Interviewer: This site mixes exposed tyrosines, a glutamate-rich loop and a helix bearing an arginine. How can one binder suit rings and both charges at once?

The target, a Cellvibrio gamma-glutamylcyclotransferase family protein, is: MITDLLFVYGTLRRDCPNGAHPQYLAGAEFITSAQVRGKLYRVSYYPALVLDDGGWVQGEIYRLHNEQQLARLDAYEECTYPASPEQEYQRCVINAQTANGETFKVWVYAWQRPLENLPLIASGDFLNP

The starting nanobody, numbered sequentially, is: DVQLVESGGGLVQPGGSLRLSCAYSGSFTRYMIIDWYRQAPGKERELVAGIVLSRRLKADSTNYADSVKGRFTISRDSAKNTVYLQMNSLKPEDTAVYYCNALVKNDPPQYNYWGQGTQVTVSS

Predicted structure:
Amino acid sequence: MITDLLFVYGTLRRDCPNGAHPQYLAGAEFITSAQVRGKLYRVSYYPALVLDDGGWVQGEIYRLHNEQQLARLDAYEECTYPASPEQEYQRCVINAQTANGETFKVWVYAWQRPLENLPLIASGDFLNP
Amino acid sequence: DVQLVESGGGLVQPGGSLRLSCAYSGSFTRYMIIDWYRQAPGKERELVAGIVLSRRLKADSTNYADSVKGRFTISRDSAKNTVYLQMNSLKPEDTAVYYCNALVKNDPPQYNYWGQGTQVTVSS
Repeated sequence: MITDLLFVYGTLRRDCPNGAHPQYLAGAEFITSAQVRGKLYRVSYYPALVLDDGGWVQGEIYRLHNEQQLARLDAYEECTYPASPEQEYQRCVINAQTANGETFKVWVYAWQRPLENLPLIASGDFLNP
Repeated sequence: DVQLVESGGGLVQPGGSLRLSCAYSGSFTRYMIIDWYRQAPGKERELVAGIVLSRRLKADSTNYADSVKGRFTISRDSAKNTVYLQMNSLKPEDTAVYYCNALVKNDPPQYNYWGQGTQVTVSS
């Protein structure tokens, strides 16, 4: 793996009601809260991160145990690596940063479909929109 | 709702093979994930293998626990609404109750459908 760190910002966050964290990130080590450059949009019950220099998106960094955990997360996001054009998300590597300015090289599932007027989550925080 | 029925368990000698079936019913609007889990006596339930049943992607996406990679194969027969777990080169450590699980990605999502389980026993 290029990194064993994953940044999550939506239904995989620990406190997301009716989310997927217990099934897909159980056993992963919580590293820190963090943020990435981008904008957050509402698709339905789940958000879309669009990588962009004009905003900040709040999330959490976890250390994955192994390749199987990453492959299961790909299944949850209906992703392949490398991405194919029909996928909603692509898994890619970006920099995340903490309030203290520390940076981390992390995997993230970023939206790769047209936005089609999806509503912006102005706060950048899926759990506090 | 999705319903899951496992079958195909039994007693087998070390080095033998079994094929488990997970028959599923119900519908999904986006995709469904079928996972096989197992639980040995006194142990936590652990993930064995998973497969994505997608309406959008053509190829099945599969994943395996390291302990079974190369020995177990997950597959599906869409005509029969069934997911299979082909288990080869079985070891005593594979003895467990095997469960299939579904995550249904509807709007809203529907998580954690479980079958009743099927016993696999590997002993000489």

Designer: It has to match each patch in shape and chemistry. The structures and binding effects here, however plausible, are predictions rather than measurements.

Interviewer: The first round is V52W+N112T. Binder V52, in CDR2, rests on target A75, while N112, in CDR3, grazes Q23. Does the pair reduce affinity?

Designer: Yes, predicted affinity falls sharply, and no reliable pose emerges. Tryptophan may be too bulky against that helix, though its effect isn't isolated.

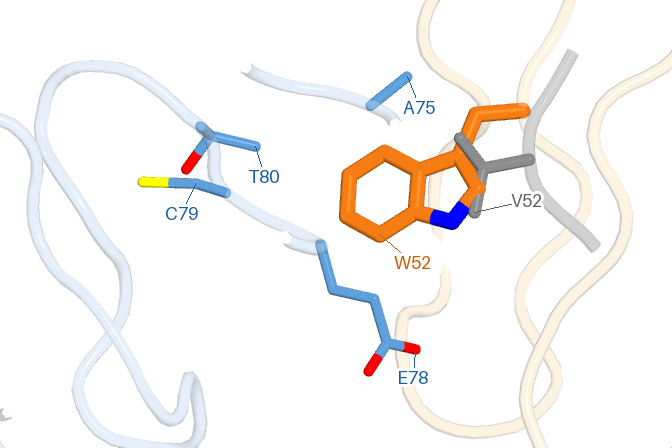
V52W near target A75 and E78, with old side chains gray, new ones orange and target residues blue. Here and below, any dashes link polar atoms that lie close in one sampled model; a bond that most other predictions lack is treated as absent in the text.

Interviewer: Does R56Y+Y111L make a better binder?

Designer: Binder R56, in CDR2, salt-bridges target E78 and hydrogen-bonds to E86's backbone; Y111, in CDR3, brushes Y45 and Y76. The prediction is a much worse binder, with no dependable placement. Losing either the charge or the ring could matter.

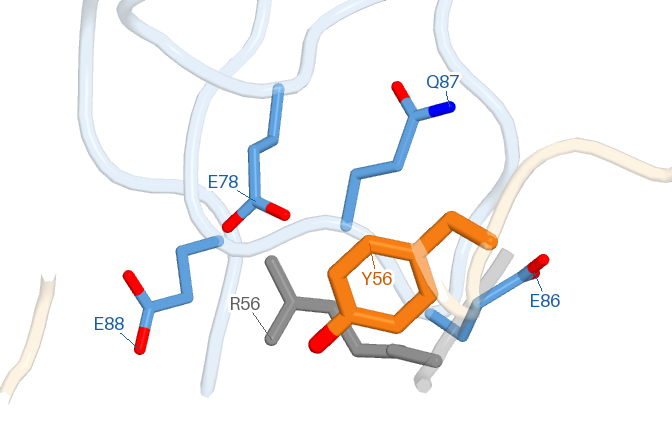
R56Y beside target E78, E86, Q87 and E88.

Interviewer: Binder R30, in CDR1, bonds with target Y46 and E88, and K105, in CDR3, with Y76's backbone. Is binding better with R30I+K105W?

Designer: No, it is predicted to be far worse, and the pose is uncertain. Removing positive charges probably suits this acidic area poorly.

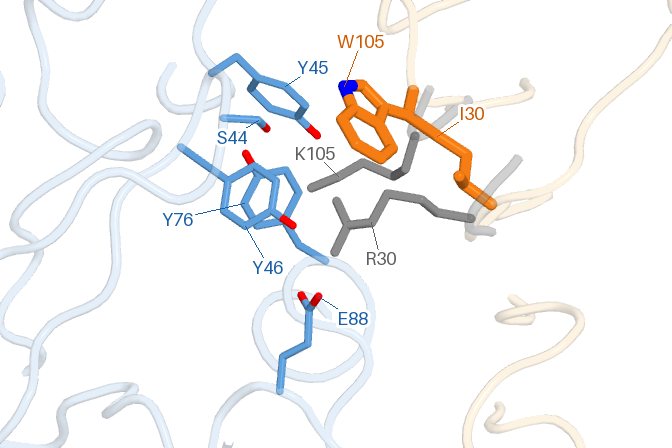
R30I+K105W overlaid on the earlier pose, near target Y46, Y76 and E88.

Interviewer: Does R56Q+P109L reduce affinity?

Designer: Binder R56 pairs with target E78, and P109, in CDR3, leans on Y45. Predicted affinity does decrease. Without a trustworthy pose, the lost charge and the lost proline rigidity are both just suspects.

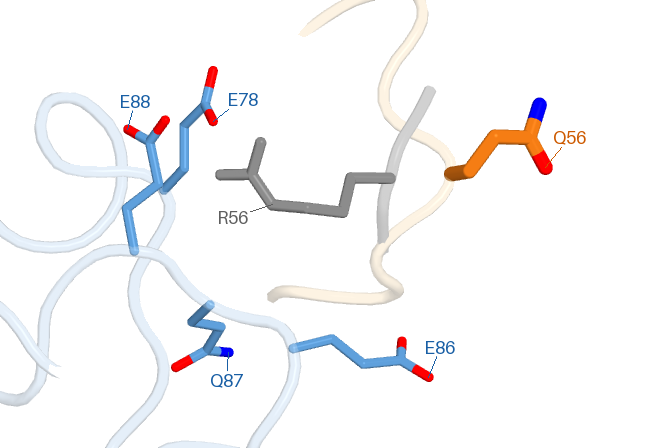
R56Q beside target E78, E86 and E88.

Interviewer: Binder Y31, in CDR1, hydrogen-bonds to target Y76's backbone and lies against E78. Does Y31H+R56G, which also changes E78's arginine partner, improve the binder?

Designer: No, it is modelled as much worse, with no settled pose. Perhaps weakening both contacts leaves E78 poorly held.

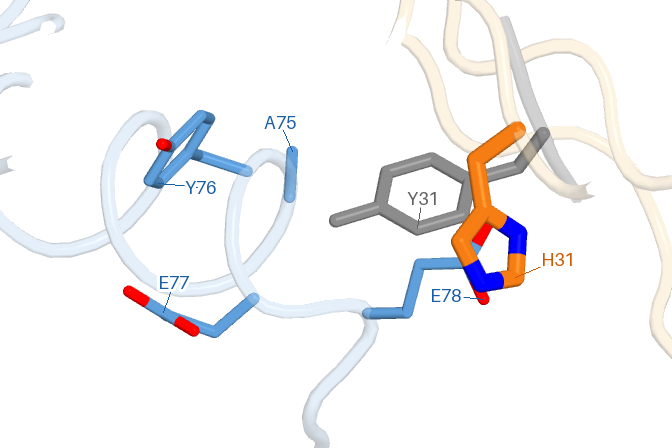
Y31H near target Y76 and E78.

Interviewer: Is binding better with Y31K+S54Q+L57M+N106D?

Designer: Binder Y31, S54 and L57 all meet target E78, while N106 skims Y45. Expected binding is far worse. No convincing complex forms, so I can't separate the causes. The parent sequence is still the starting one.

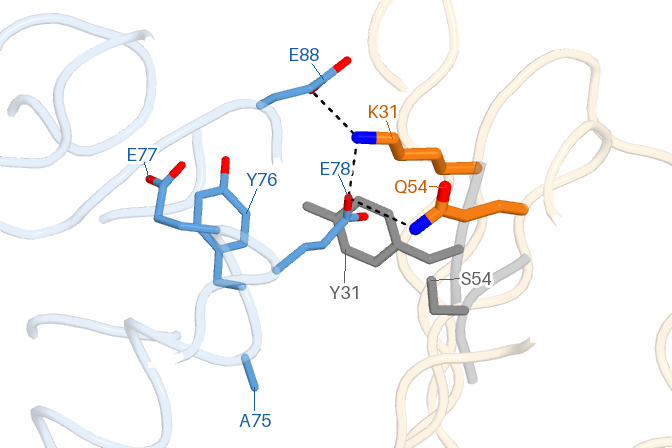
Y31K and S54Q around target Y76, E78 and E88.

Interviewer: Does Y31S+R56Y reduce affinity? Both old residues touch target E78.

Designer: No, predicted affinity increases, and this becomes the parent sequence. The binder shifts: S31 meets target A75 and makes a backbone hydrogen bond with E78, while Y56 lies along E78, T80 and Q87. Binder R30 loses its bridge to E88. Since R56Y fared badly alongside Y111L, context evidently matters; a small residue at 31 may allow the repositioning.

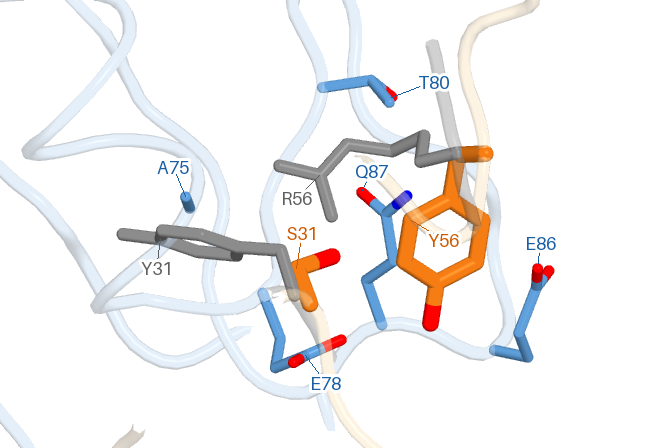
Y31S+R56Y near target A75, E78, T80 and Q87, with the old binder overlaid on the new pose.

Interviewer: Does R30Y+Y56W+V104L+Y111N make a better binder?

Designer: Binder R30 and Y56 lie against target E78, V104 grazes Y24, and Y111 now bonds to N18's backbone and touches G19, A20 and Y76. The computed result is much worse. W56 hydrogen-bonds to E78, but Y30 hardly reaches it, and L104 and N111 make no lasting contact. Those losses probably outweigh the new bond.

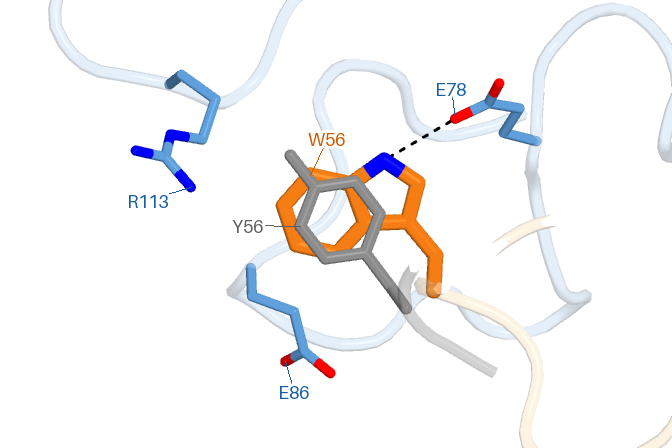
Y56W near target E78 and E86, with the old binder overlaid on the new pose.

Interviewer: Binder S31 and I33 touch target A75, and Y56 and L57 touch T80. Is binding better with S31M+I33L+Y56R+L57T?

Designer: No, far worse in the prediction, with no credible pose. Methionine might crowd the helix, or the loop might miss the tyrosine.

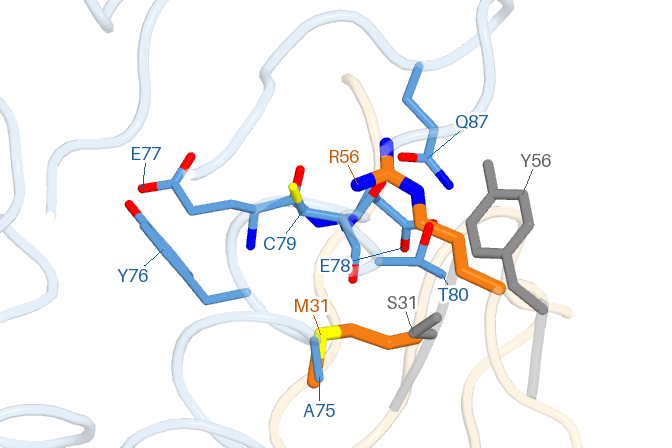
S31M and Y56R overlaid on the earlier pose, near target A75, E78, T80 and Q87.

Interviewer: Does L53V+P109G reduce affinity?

Designer: Binder L53, in CDR2, has no consistent target contact, and P109 rests on target Y45. Predicted affinity actually rises, so both edits join the parent sequence. V53 stays off the target and G109 only skims Y45, so their contacts don't explain it. The pose moves, perhaps because glycine loosens CDR3: binder R30 regains E88 and lies against Y46, and I33 meets Y76.

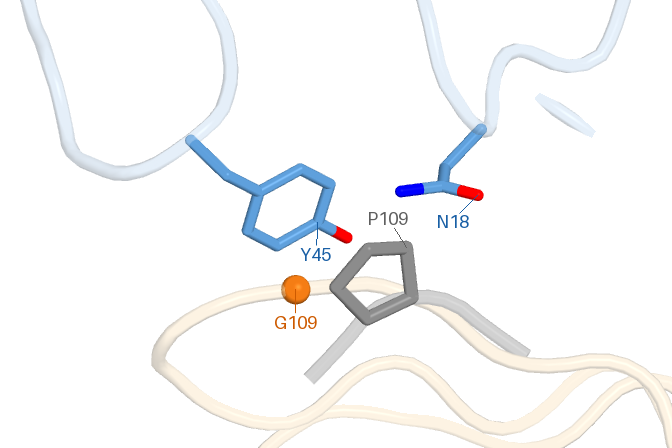
P109G near target N18 and Y45.

Interviewer: Does V52L+K105I+D107N+G109L improve the binder?

Designer: Binder V52 touches target A75, K105 bonds with Y76's backbone and E78, D107 bonds to S44, and G109 brushes Y45. The variant is predicted to be much worse. I105 still touches E78 but cannot form a salt bridge, and binder R30 loses Y46 and E88. New contacts, such as L52 against E78, apparently don't compensate.

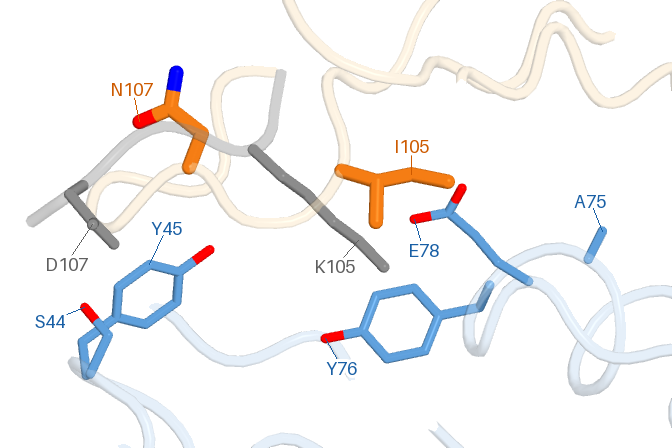
K105I and D107N near target S44, Y45, Y76 and E78.

Interviewer: Is binding better with S31L+I33F+Y56R+L57T?

Designer: Binder S31 now hydrogen-bonds to target E78, I33 touches Y76, Y56 spans E86 to E88, and L57 meets C79. Modelled binding is far worse, and the placement is unresolved. Again, a larger residue at 31 accompanies the loss of Y56, and either could be responsible.

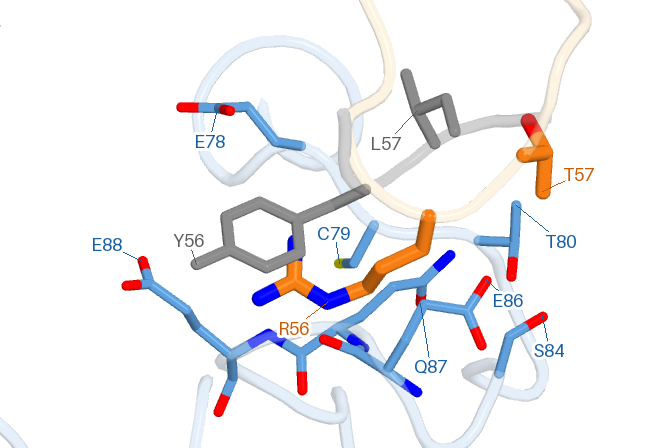
Y56R and L57T overlaid on the earlier pose, near target C79, E86, Q87 and E88.

Interviewer: Binder R30 bridges target E78 and E88, while L103, in CDR3, sits against Y24 and Y76. Does R30M+L103K reduce affinity?

Designer: Yes, predicted affinity drops steeply, with no reliable pose. The likely problem is mismatched chemistry: a neutral chain among acids, and a charge among rings.

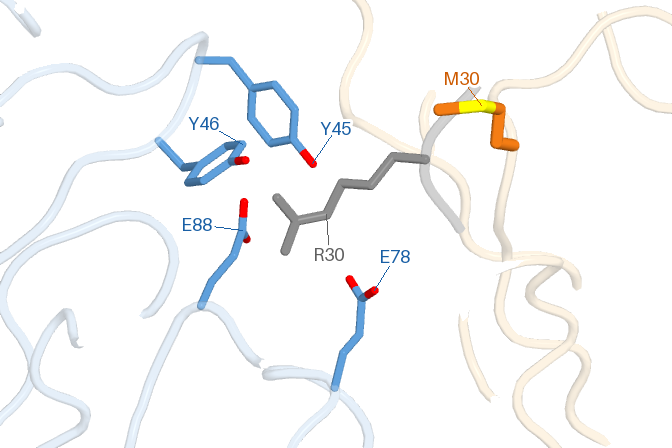
R30M overlaid on the earlier pose, near target Y46, E78 and E88.

Interviewer: Does S31I+L57T+P108Y+Q110P make a better binder?

Designer: Binder S31 bonds to target E78, L57 touches C79, P108 grazes Y45, and Q110 lies against Y45 and bonds to Y76. The prediction is much worse. The binder moves, I31 and T57 fall out of contact, and R30 loses Y46 and E88. P110 makes a backbone bond with Y45, and Y108 only skims it. Losing hold of the acidic loop is the probable cost.

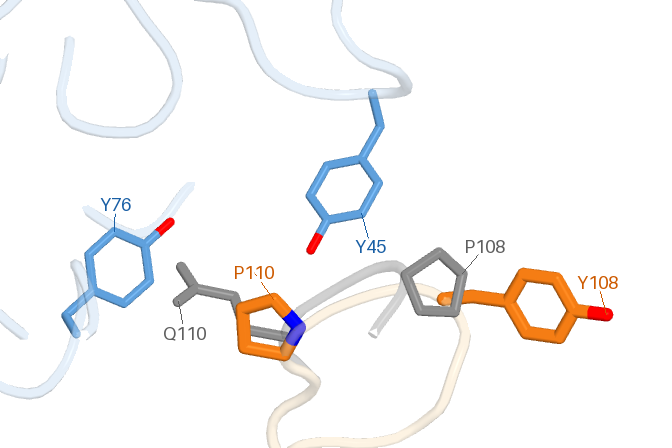
P108Y and Q110P near target Y45 and Y76, with the old binder overlaid on the new pose.

Interviewer: Binder S31 bonds to target E78, and D35, in CDR1, salt-bridges R72. Is binding better with S31N+D35S?

Designer: No, expected binding is far worse, and the pose is doubtful. Asparagine may fit poorly at 31, or serine may leave R72 without a substantial partner.

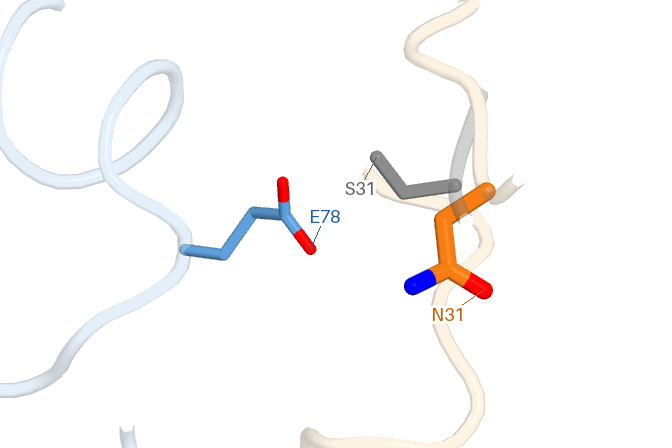
S31N overlaid on the earlier pose, beside target E78.

Interviewer: Does Y56S+K105R reduce affinity?

Designer: Binder Y56 covers target E86 to E88, bonding with Q87 and E88, and K105 holds Y76 and E78. Predicted affinity decreases greatly. R105 keeps the hydrogen bond and salt bridge, though not the snug contact with Y76, whereas S56 hardly reaches the loop. That points toward the missing ring, without proving it.

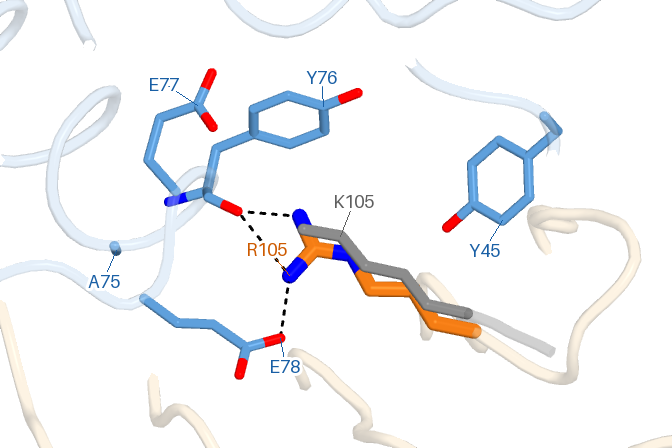
K105R near target Y76 and E78.

Interviewer: Does I33L+D35W+K58G+P108T make a better binder?

Designer: Binder I33 touches target Y76, D35 pairs with R72, K58 has no stable contact, and P108 brushes Y45. The prediction is a better binder, so these edits are kept. W35 hydrogen-bonds to Y24 and lies against Y24, R72 and A75, while L33 touches Y24 and Y76. G58 and T108 add no real contact. Broad packing plausibly repays the lost salt bridge, though no edit is isolated.

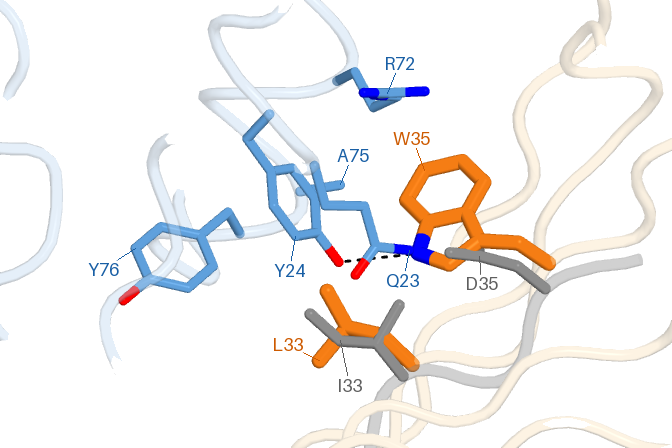
I33L and D35W near target Y24, R72, A75 and Y76.

Interviewer: Which design is best overall?

Designer: That one, carrying Y31S+I33L+D35W+L53V+R56Y+K58G+P108T+P109G. It is predicted to bind far better than the start, with a confidently modelled interface.

Its sequence is: DVQLVESGGGLVQPGGSLRLSCAYSGSFTRSMLIWWYRQAPGKERELVAGIVVSRYLGADSTNYADSVKGRFTISRDSAKNTVYLQMNSLKPEDTAVYYCNALVKNDTGQYNYWGQGTQVTVSS

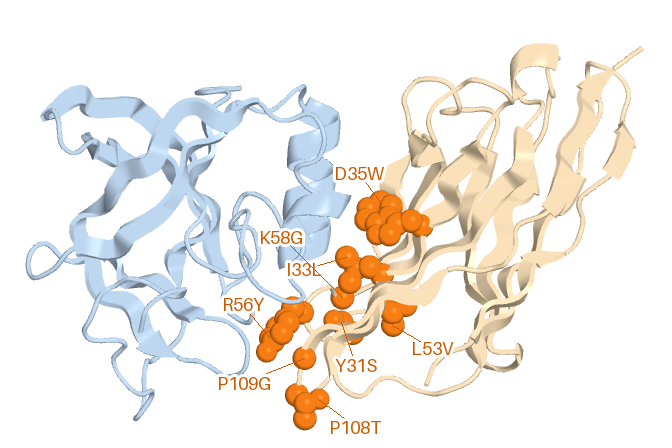
The final complex, with the target pale blue, the binder pale orange and side chains that differ from the start as orange spheres.

Interviewer: What does this target want from a binder?

Designer: At the acidic loop, the predictions favor positive charges at binder R30 and K105, small hydroxyl groups at S31 and S54 for target E78, and a tyrosine at 56 along E86 to E88, with L57 against C79.

On the helices, they favor hydrophobic packing: binder L33 and L103 against target Y24 and Y76, a broad ring at 35 across Y24, R72 and A75, and compact V52 on A75. Around the edge, binder Y37, N101 and N112 hydrogen-bond to target Q23, and Q110 to Y76.

They disfavor removing the charges at 30 and 105, enlarging S31 or V52, replacing Y56, and putting a charge at 103. Since the edits all come in groups, these preferences remain inferences.